Side-chain replacements in a nanobody against a Phd/YefM antitoxin

An aspartate in a loop of the target, a Phd/YefM family antitoxin from Lactiplantibacillus, marked one end of a largely helical site. The structures and binding outcomes described here were all computed, with no experimental measurement.

Target: MRAVPYNQFQRNLSNYMKQVNHDSDSLLVTTKQPENAIVVIGKRDYDAMQETMYLLSSEKTHAEINRGAAQFNDHSGG

Starting nanobody: QVQLQESGGGLVQAGGSLRLSCAASGRTGSINLVGWFRQAPGKEREFVAAILWLGPVTKYVDSVKGRFTISRDNSKNTVYLEMNSLKPEDTAVYYCGAVPLRRVGGVLPEEYDYWGQGTQVTVSS

Here is the predicted structure of the unmutated complex.
């Protein structure tokens, strides 16, 4: 995970928000006090993670439904 | 742009233990889910266990529950599979796979975009 100091994140907030969403990436924002560190991900990526958590709670039905959705979610290929 | 490399496979007697490692590199901040799969000769790749990259949620196939433990070390970008009470039927090539953040994944191998090369686990009687 890429780490960015708090002051750098603060100075470039708008650009980091655009990068996180565009690249589907996560950031660790670090501070002098490690307990105040945060992880930043885009809202669309957070929603996909929530759906994955739901899928892991179900063994069969949701996996069959989601095969097509996973294909459409991969816009950049890979 | 995620690379995965498995290690820790080998030959072990039934009842023994092995610890597999899956080291991730490249754009590891873009990982959602990491899973372990296994493939015996002439069979399809089957799900073993999975863990969220950003959280503690795990899933196991029923045949390994209580014997295998999946875990993660964020400082090393590495996922582990601790395999205890190994049986001859656990013999397979073990693969780790990853699902990127924007994608939804679970227990099906076709949901995983990135794969390692595999590591052989052989459990003798």
């Amino acid at each position: 995970m890429r780490a960015v100091p708090y002051n750098q994140f603060q100075r470039n907030l708008s650009n980091y928000m655009k990068q996180v969403n565009h690249d589907s990436d996560s950031l660790l924002v670090t501070t002098k006090q490690p307990e105040n560190a945060i992880v930043v991900i885009g809202k669309r990526d957070y929603d996909a993670m929530q759906e994955t958590m739901y899928l892991l709670s179900s063994e069969k039905t949701h996996a069959e439904i989601n095969r097509g959705a996973a294909q459409f979610n991969d816009h950049s290929g890979g | 742009q995620v690379q995965l490399q498995e290690s820790g496979g080998g030959l072990v007697q039934a009842g023994g233990s092995l610890r597999l490692s899956c080291a991730a590199s490249g754009r590891t901040g873009s990982i959602n889910l990491v899973g372990w799969f296994r493939q015996a000769p002439g069979k399809e790749r089957e799900f073993v266990a999975a863990i969220l990259w950003l959280g503690p949620v795990t899933k196991y196939v029923d045949s390994v529950k209580g014997r295998f433990t999946i875990s993660r070390d964020n400082s090393k970008n590495t996922v582990y599979l601790e395999m205890n009470s190994l049986k001859p039927e656990d013999t397979a090539v073990y693969y780790c796979g990853a699902v990127p953040l924007r994608r939804v994944g679970g227990v099906l191998p076709e949901e995983y975009d990135y794969w390692g090369q595999g590591t052989q686990v052989t459990v003798s009687s």

Residues were numbered sequentially along each chain, not by an antibody scheme. That aspartate, Asp25, formed a salt bridge with binder Arg27 in CDR1, while CDR2 and CDR3 lay mostly against the target's helices. Each step altered the working design, meaning the best binder up to that point.

Step 1. R102K/G105V/D113K altered CDR3, where Arg102 rested on target Ser24, the Gly105 backbone hydrogen-bonded to target Thr52, and Asp113 had no steady partner. This variant was predicted to be a much weaker binder than the working design. It could not be placed reliably on the target, so the cause remained unclear.

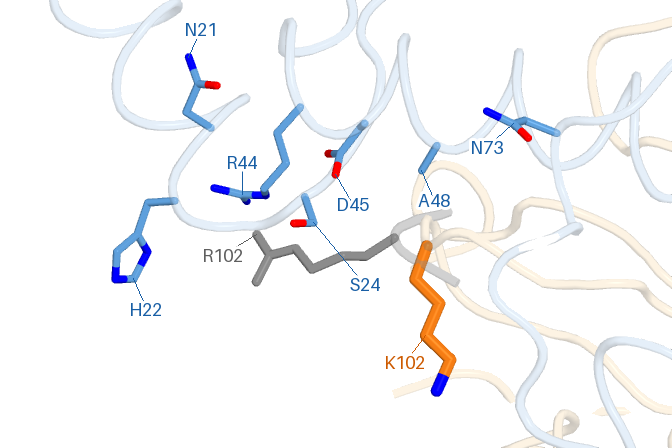
R102K near target Ser24 and Asp45, with the old side chain gray, the new one orange and target residues blue. Only one of the repeated predictions is pictured each time, with dashes for its possible hydrogen bonds; the discussion ignores those that don't recur across predictions.

Step 2. L101Q/V104F replaced CDR3 Leu101, which lay against target Asp25 and Asp45, and Val104, which met target Ala48 and Glu51. Against the working design, the pair likely lost on binding. The pose shifted: Gln101 left Asp25 for target Ser24 and Ile41, and Phe104 left Ala48 to reach target Thr52, Leu55 and His62. The ring may have been too large for the valine's place.

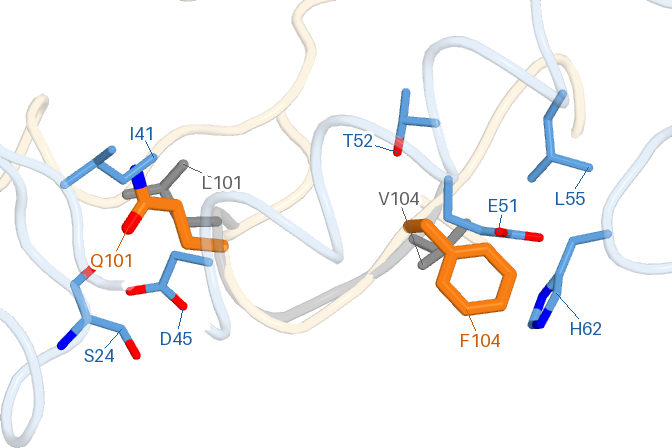
L101Q/V104F with target Ser24, Ile41, Asp45, Glu51 and Leu55.

Step 3. V104L/L108I enlarged the same valine and changed CDR3 Leu108, which touched target Ala63. Modeling suggested that the binder lost affinity. No dependable pose emerged, although a preference for a compact residue at 104 would fit both this step and step 2.

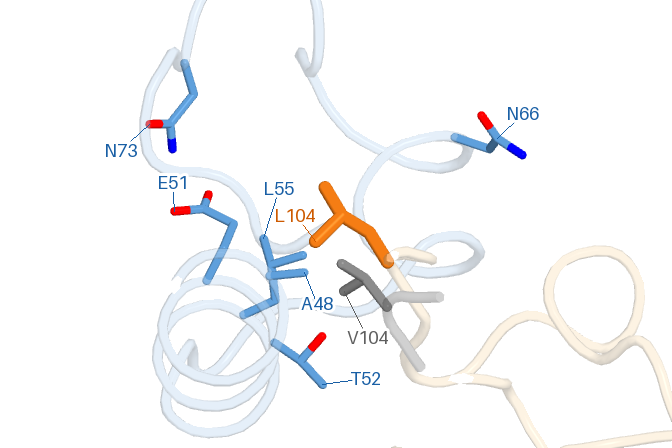
V104L near target Ala48, Glu51 and Thr52.

Step 4. R102K/E111D changed the arginine on target Ser24 and shortened CDR3 Glu111, which had no regular contact. The predicted complex strengthened, and this became the working design. In a shifted pose, Lys102 only grazed the target, while Asp111 hydrogen-bonded to target His62 and binder Leu108 settled against that histidine. These contacts may have helped, but neither replacement was tested alone.

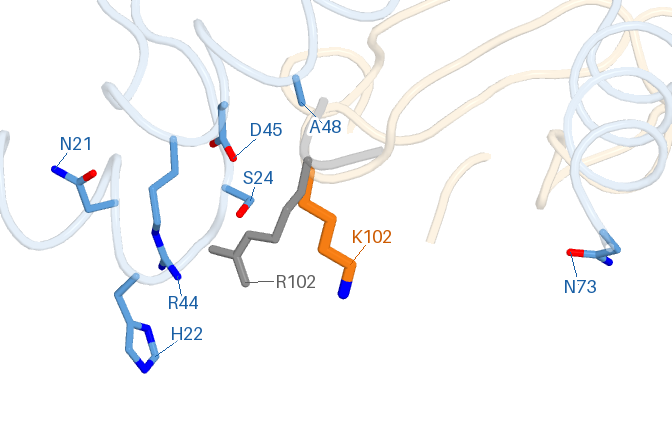
R102K near target Ser24, Asp45 and Ala48.

Step 5. K59I/E110S replaced CDR2 Lys59, which touched target Leu56 and hydrogen-bonded to the backbone of target Ser58, and CDR3 Glu110, which had no steady partner. The pair seemed to leave predicted affinity intact and was not adopted. Ile59 gave up the hydrogen bond but met target Leu56, His62 and Ile65, while binder Leu108 left His62. Gains and losses may have canceled.

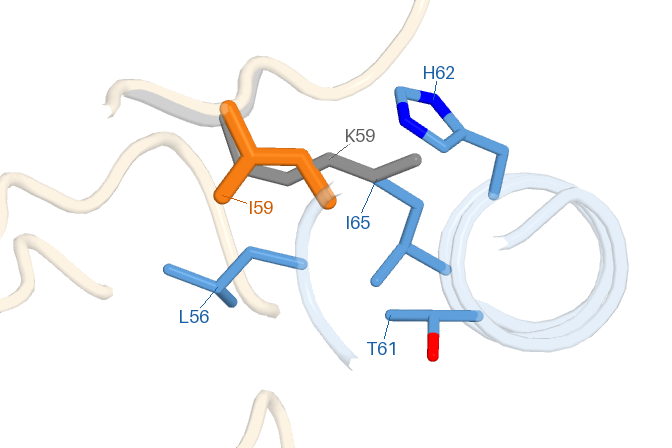
K59I with target Leu56, His62 and Ile65, the old binder overlaid on the new pose.

Step 6. I31T/K59I/P100A combined the same lysine replacement with changes at Ile31 in CDR1 and Pro100 in CDR3, neither a steady contact. The variant was predicted to bind about as well as the working design, which was retained. Ile59 repeated its packing and framework Phe47 joined it on target Ile65, but Leu108 again lost target His62, suggesting a similar trade.

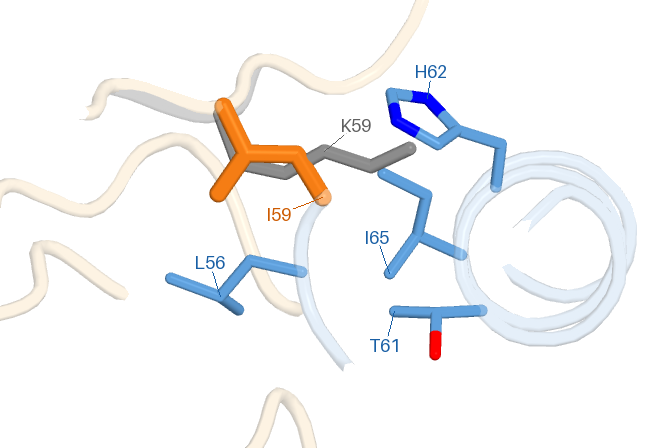
K59I beside target Leu56, Thr61, His62 and Ile65, with the old binder superposed on the new pose.

Step 7. S30E/L101W changed CDR1 Ser30, whose backbone hydrogen-bonded to target Asp25, and Leu101, which lay on Asp25 and Asp45. The pair likely lost on binding by a wide margin. Its pose was too uncertain to interpret, though charge repulsion near Asp25 and crowding by tryptophan were both plausible.

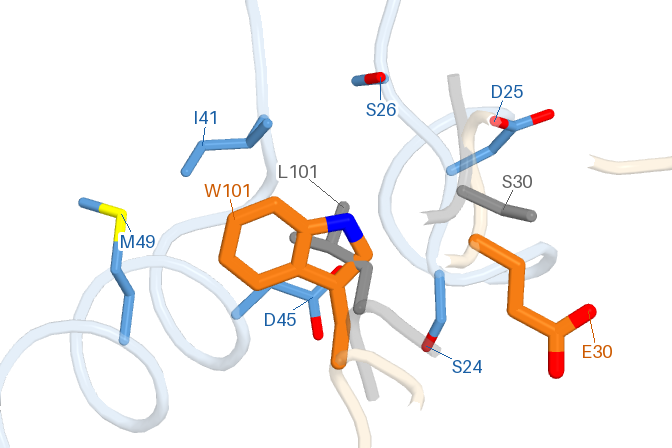
S30E/L101W near target Asp25, Ser26 and Asp45.

Step 8. G29V/L101F replaced the same leucine and CDR1 Gly29, whose backbone hydrogen-bonded to both backbone and side chain of target Ser26. Modeling indicated a loss of affinity. Val29 touched target Met1 and Asp25 but lost the backbone-to-backbone bond, and binder Thr28 and Ser30 lost their bonds to Met1 and Asp25. Phe101 moved off Asp25 toward target Ser24 and Ile41. Added bulk probably disturbed the close approach of CDR1.

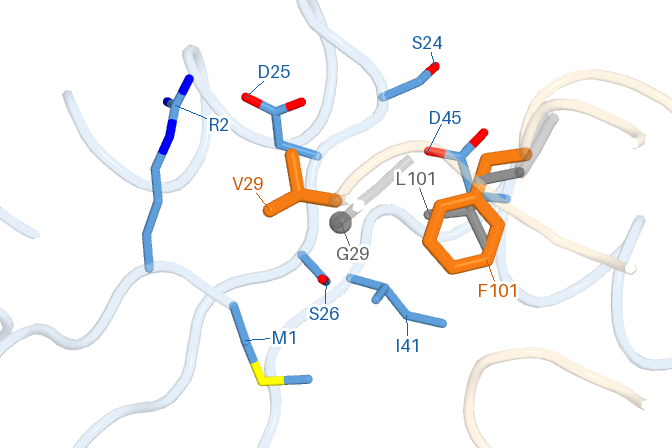
G29V/L101F with target Met1, Asp25, Ser26 and Ile41.

Step 9. W53M/K59I/R103K replaced CDR2 Trp53, which had no steady contact, Lys59 on target Leu56 and Ser58, and CDR3 Arg103, which brushed target Ala48 and Thr52. The modeled complex strengthened, and all three replacements were carried forward. Ile59 and Phe47 again covered target Ile65, binder Leu54 reached target Ile41, and framework Asp62 hydrogen-bonded to target Asn66, although some contacts, including binder Thr28 with target Met1, lapsed. The new residues at 53 and 103 added no contacts. Since K59I had only tied in other combinations, they may have helped indirectly.

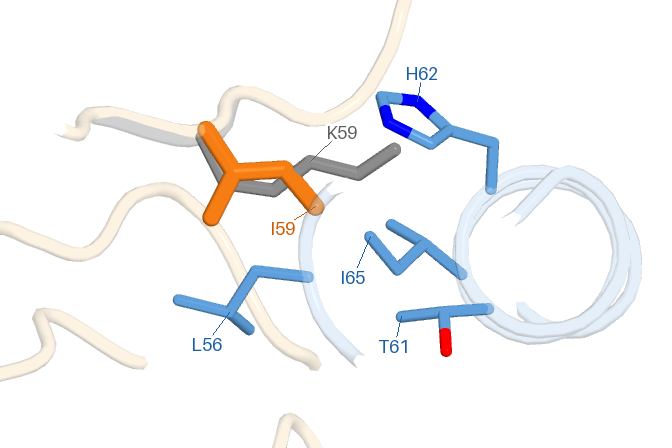
K59I against target Leu56, His62 and Ile65, with the old binder laid over the new pose.

Step 10. R27S/T28V/L54F changed Arg27, hydrogen-bonded to the backbone of target Asp23, Thr28, which skimmed target Met1, and CDR2 Leu54, seated on target Ile41 and Met49. The set seemed to diminish predicted affinity. Ser27 made no steady contact, Val28 remained marginal, and Phe54 exchanged Ile41 for target Met1 and Ser26. Binder Val57 also lost target Met53. Either the missing arginine or the disturbed CDR2 packing could have been responsible.

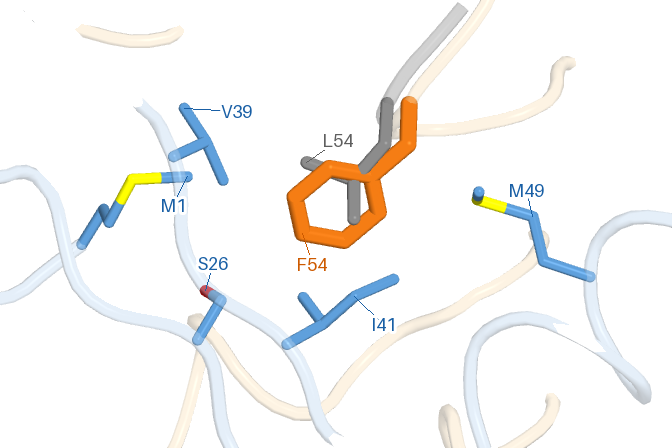
L54F among target Met1, Ser26, Ile41 and Met49.

Step 11. G55V/P100A replaced CDR2 Gly55 and CDR3 Pro100, neither of which touched the target consistently. The variant was predicted to be a stronger binder and became the working design. Val55 lay against target Met49 and Met53, while Ala100 made no steady contact. Binder Thr28 regained its bond to target Met1, though Asn32 and Leu52 lost their target contacts. Covering the nonpolar methionines was the likeliest benefit, but G55V was not tested separately.

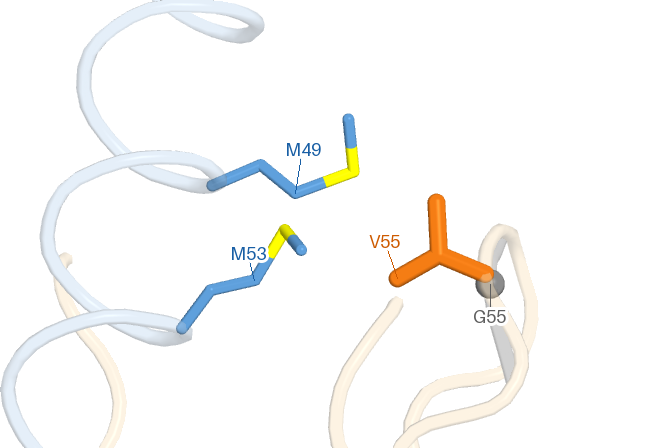
G55V with target Met49 and Met53.

Step 12. G29V/L101Y again changed the glycine bonded to target Ser26 and the leucine on target Asp25 and Asp45. Against the working design, it likely lost heavily on binding. Val29 had no steady contact, Tyr101 left Asp25, and binder Arg27 and Thr28 lost their polar links to the target. Binder Lys102 also approached the like-charged target Arg44. As in step 8, larger residues appeared to unseat CDR1.

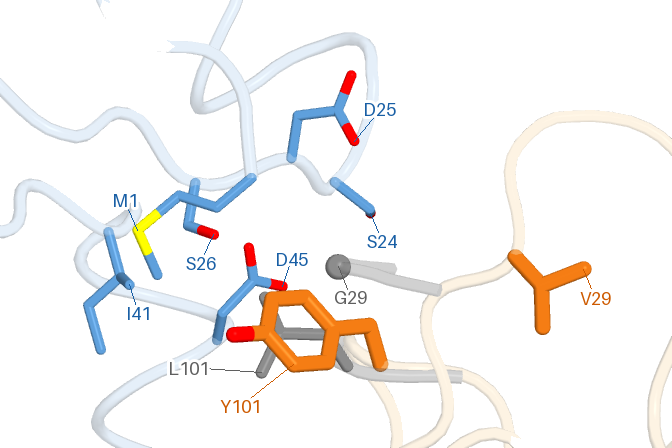
G29V/L101Y near target Ser24, Asp25, Ser26 and Asp45.

Step 13. T28S/L101I made conservative changes to Thr28, hydrogen-bonded to the backbone of target Met1, and to Leu101 on Asp25 and Asp45. Modeling suggested that affinity fell. Ser28 only grazed Met1, and Ile101 traded Asp25 for target Ser24. Side-chain shape, as well as size, may therefore have mattered here.

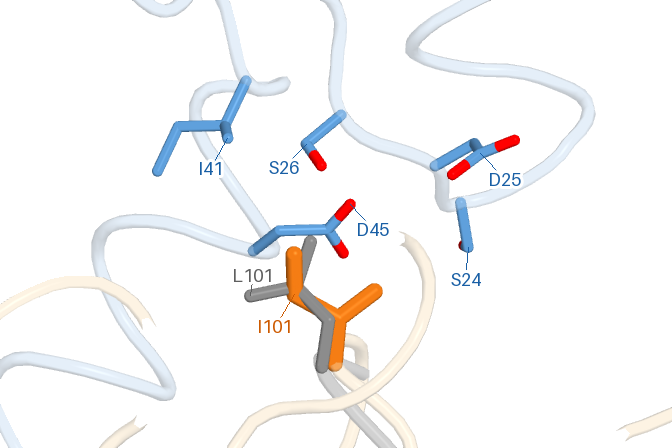
L101I near target Ser24, Asp25 and Asp45.

Step 14. S30D/L108N replaced Ser30, bonded through its backbone to target Asp25, and Leu108, by then in slight contact with target Glu64. The predicted complex weakened greatly. Asp30 hydrogen-bonded to target Ser26 and Asn108 to Glu64, but Asp30 sat close to the negative Asp25, and binder Arg27, Thr28 and Gly29 lost their bonds to the target backbone. Charge repulsion would fit both this result and step 7.

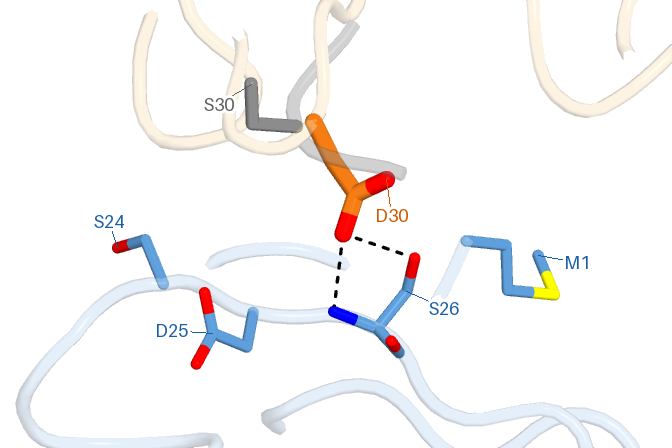
S30D beside target Asp25 and Ser26.

Step 15. K102R/G105V restored arginine at the position touching target Ser24 and replaced the glycine bonded to target Thr52. The pair seemed to diminish predicted affinity sharply. Yet Arg102 formed a salt bridge with target Asp45 and a hydrogen bond to the backbone of target Asn21, and Val105 kept its bond while packing on Thr52. These contacts did not explain the loss. G105V was shared with step 1, so CDR3 may have needed glycine's backbone freedom.

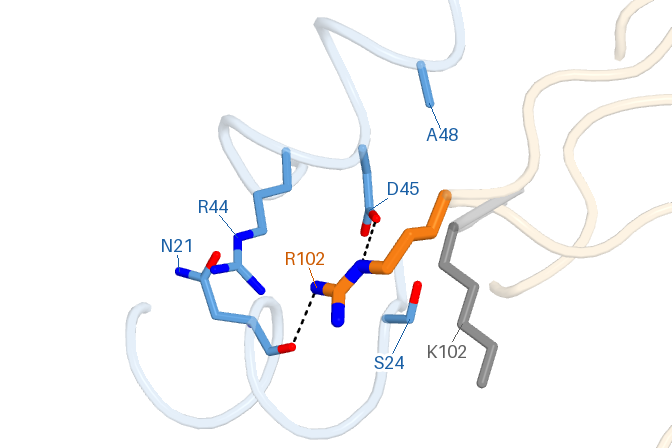
K102R with target Asn21, Ser24 and Asp45.

Step 16. L54M/V57A changed CDR2 Leu54, on target Ile41 and Met49, and Val57, on target Met53. The variant was predicted to be a weaker binder than the working design. Met54 kept the leucine's partners, but Ala57 no longer reached the target, making lost nonpolar packing the probable cause.

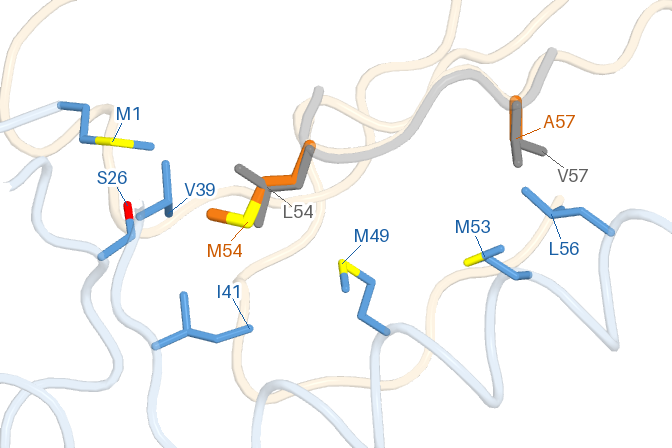
L54M/V57A near target Ile41, Met49 and Met53.

Step 17. N32F/L101H replaced CDR1 Asn32, which brushed target Met49, and Leu101 on target Asp25 and Asp45. The pair likely lost on binding by a large margin. No trustworthy pose was obtained, so crowding by the rings remained conjecture.

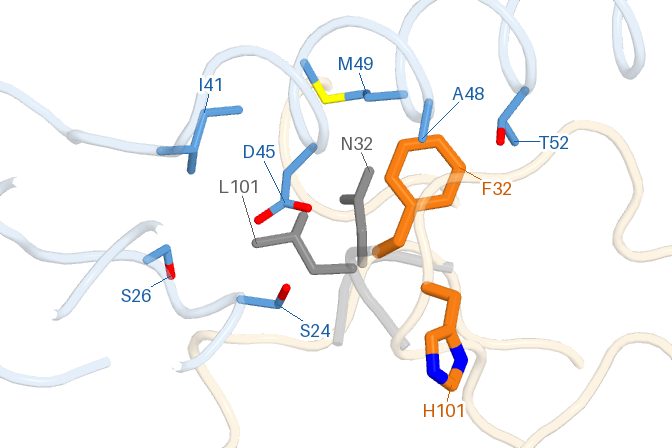
N32F/L101H near target Asp45 and Met49, with the variant overlaid on the earlier design's pose.

The best design overall came from step 11 and carried W53M/K59I/G55V/P100A/R102K/R103K/E111D. It was predicted to bind far better than the starting nanobody, with moderate confidence in the modeled interface.

Final nanobody: QVQLQESGGGLVQAGGSLRLSCAASGRTGSINLVGWFRQAPGKEREFVAAILMLVPVTIYVDSVKGRFTISRDNSKNTVYLEMNSLKPEDTAVYYCGAVALKKVGGVLPEDYDYWGQGTQVTVSS

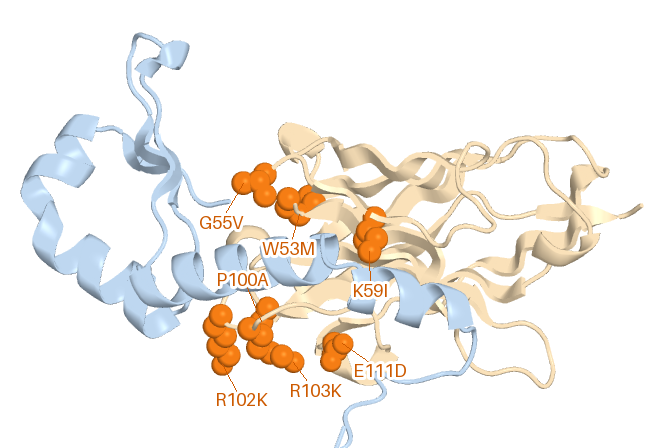
The final complex, with the target pale blue, the binder pale orange and side chains differing from the start as orange spheres.

Because replacements always came in groups, preferences at single positions remained inferences. At the target's Met1 and Asp23 to Ser26, the predictions favored a close, hydrogen-bonded CDR1: positive Arg27 facing Asp25, followed by Thr28, Gly29 and a small, uncharged Ser30. Along the nonpolar surface from target Ile41 through Met49, Met53 and Leu56 to Ile65, they favored aliphatic residues in CDR2, namely Leu54, Val55, Val57 and Ile59. Framework Phe47 and Asp62 extended the interface to target Ile65 and Asn66. In CDR3, they favored Leu101 against target Asp25 and Asp45, compact Val104 against Ala48 and Glu51, and Gly105 at Thr52. The changes to avoid, on these predictions, were an acid at binder position 30, valine at 29 or 105, larger residues at 104, trimming Val57, and replacing Leu101, where every alternative tried belonged to a variant predicted to bind less well.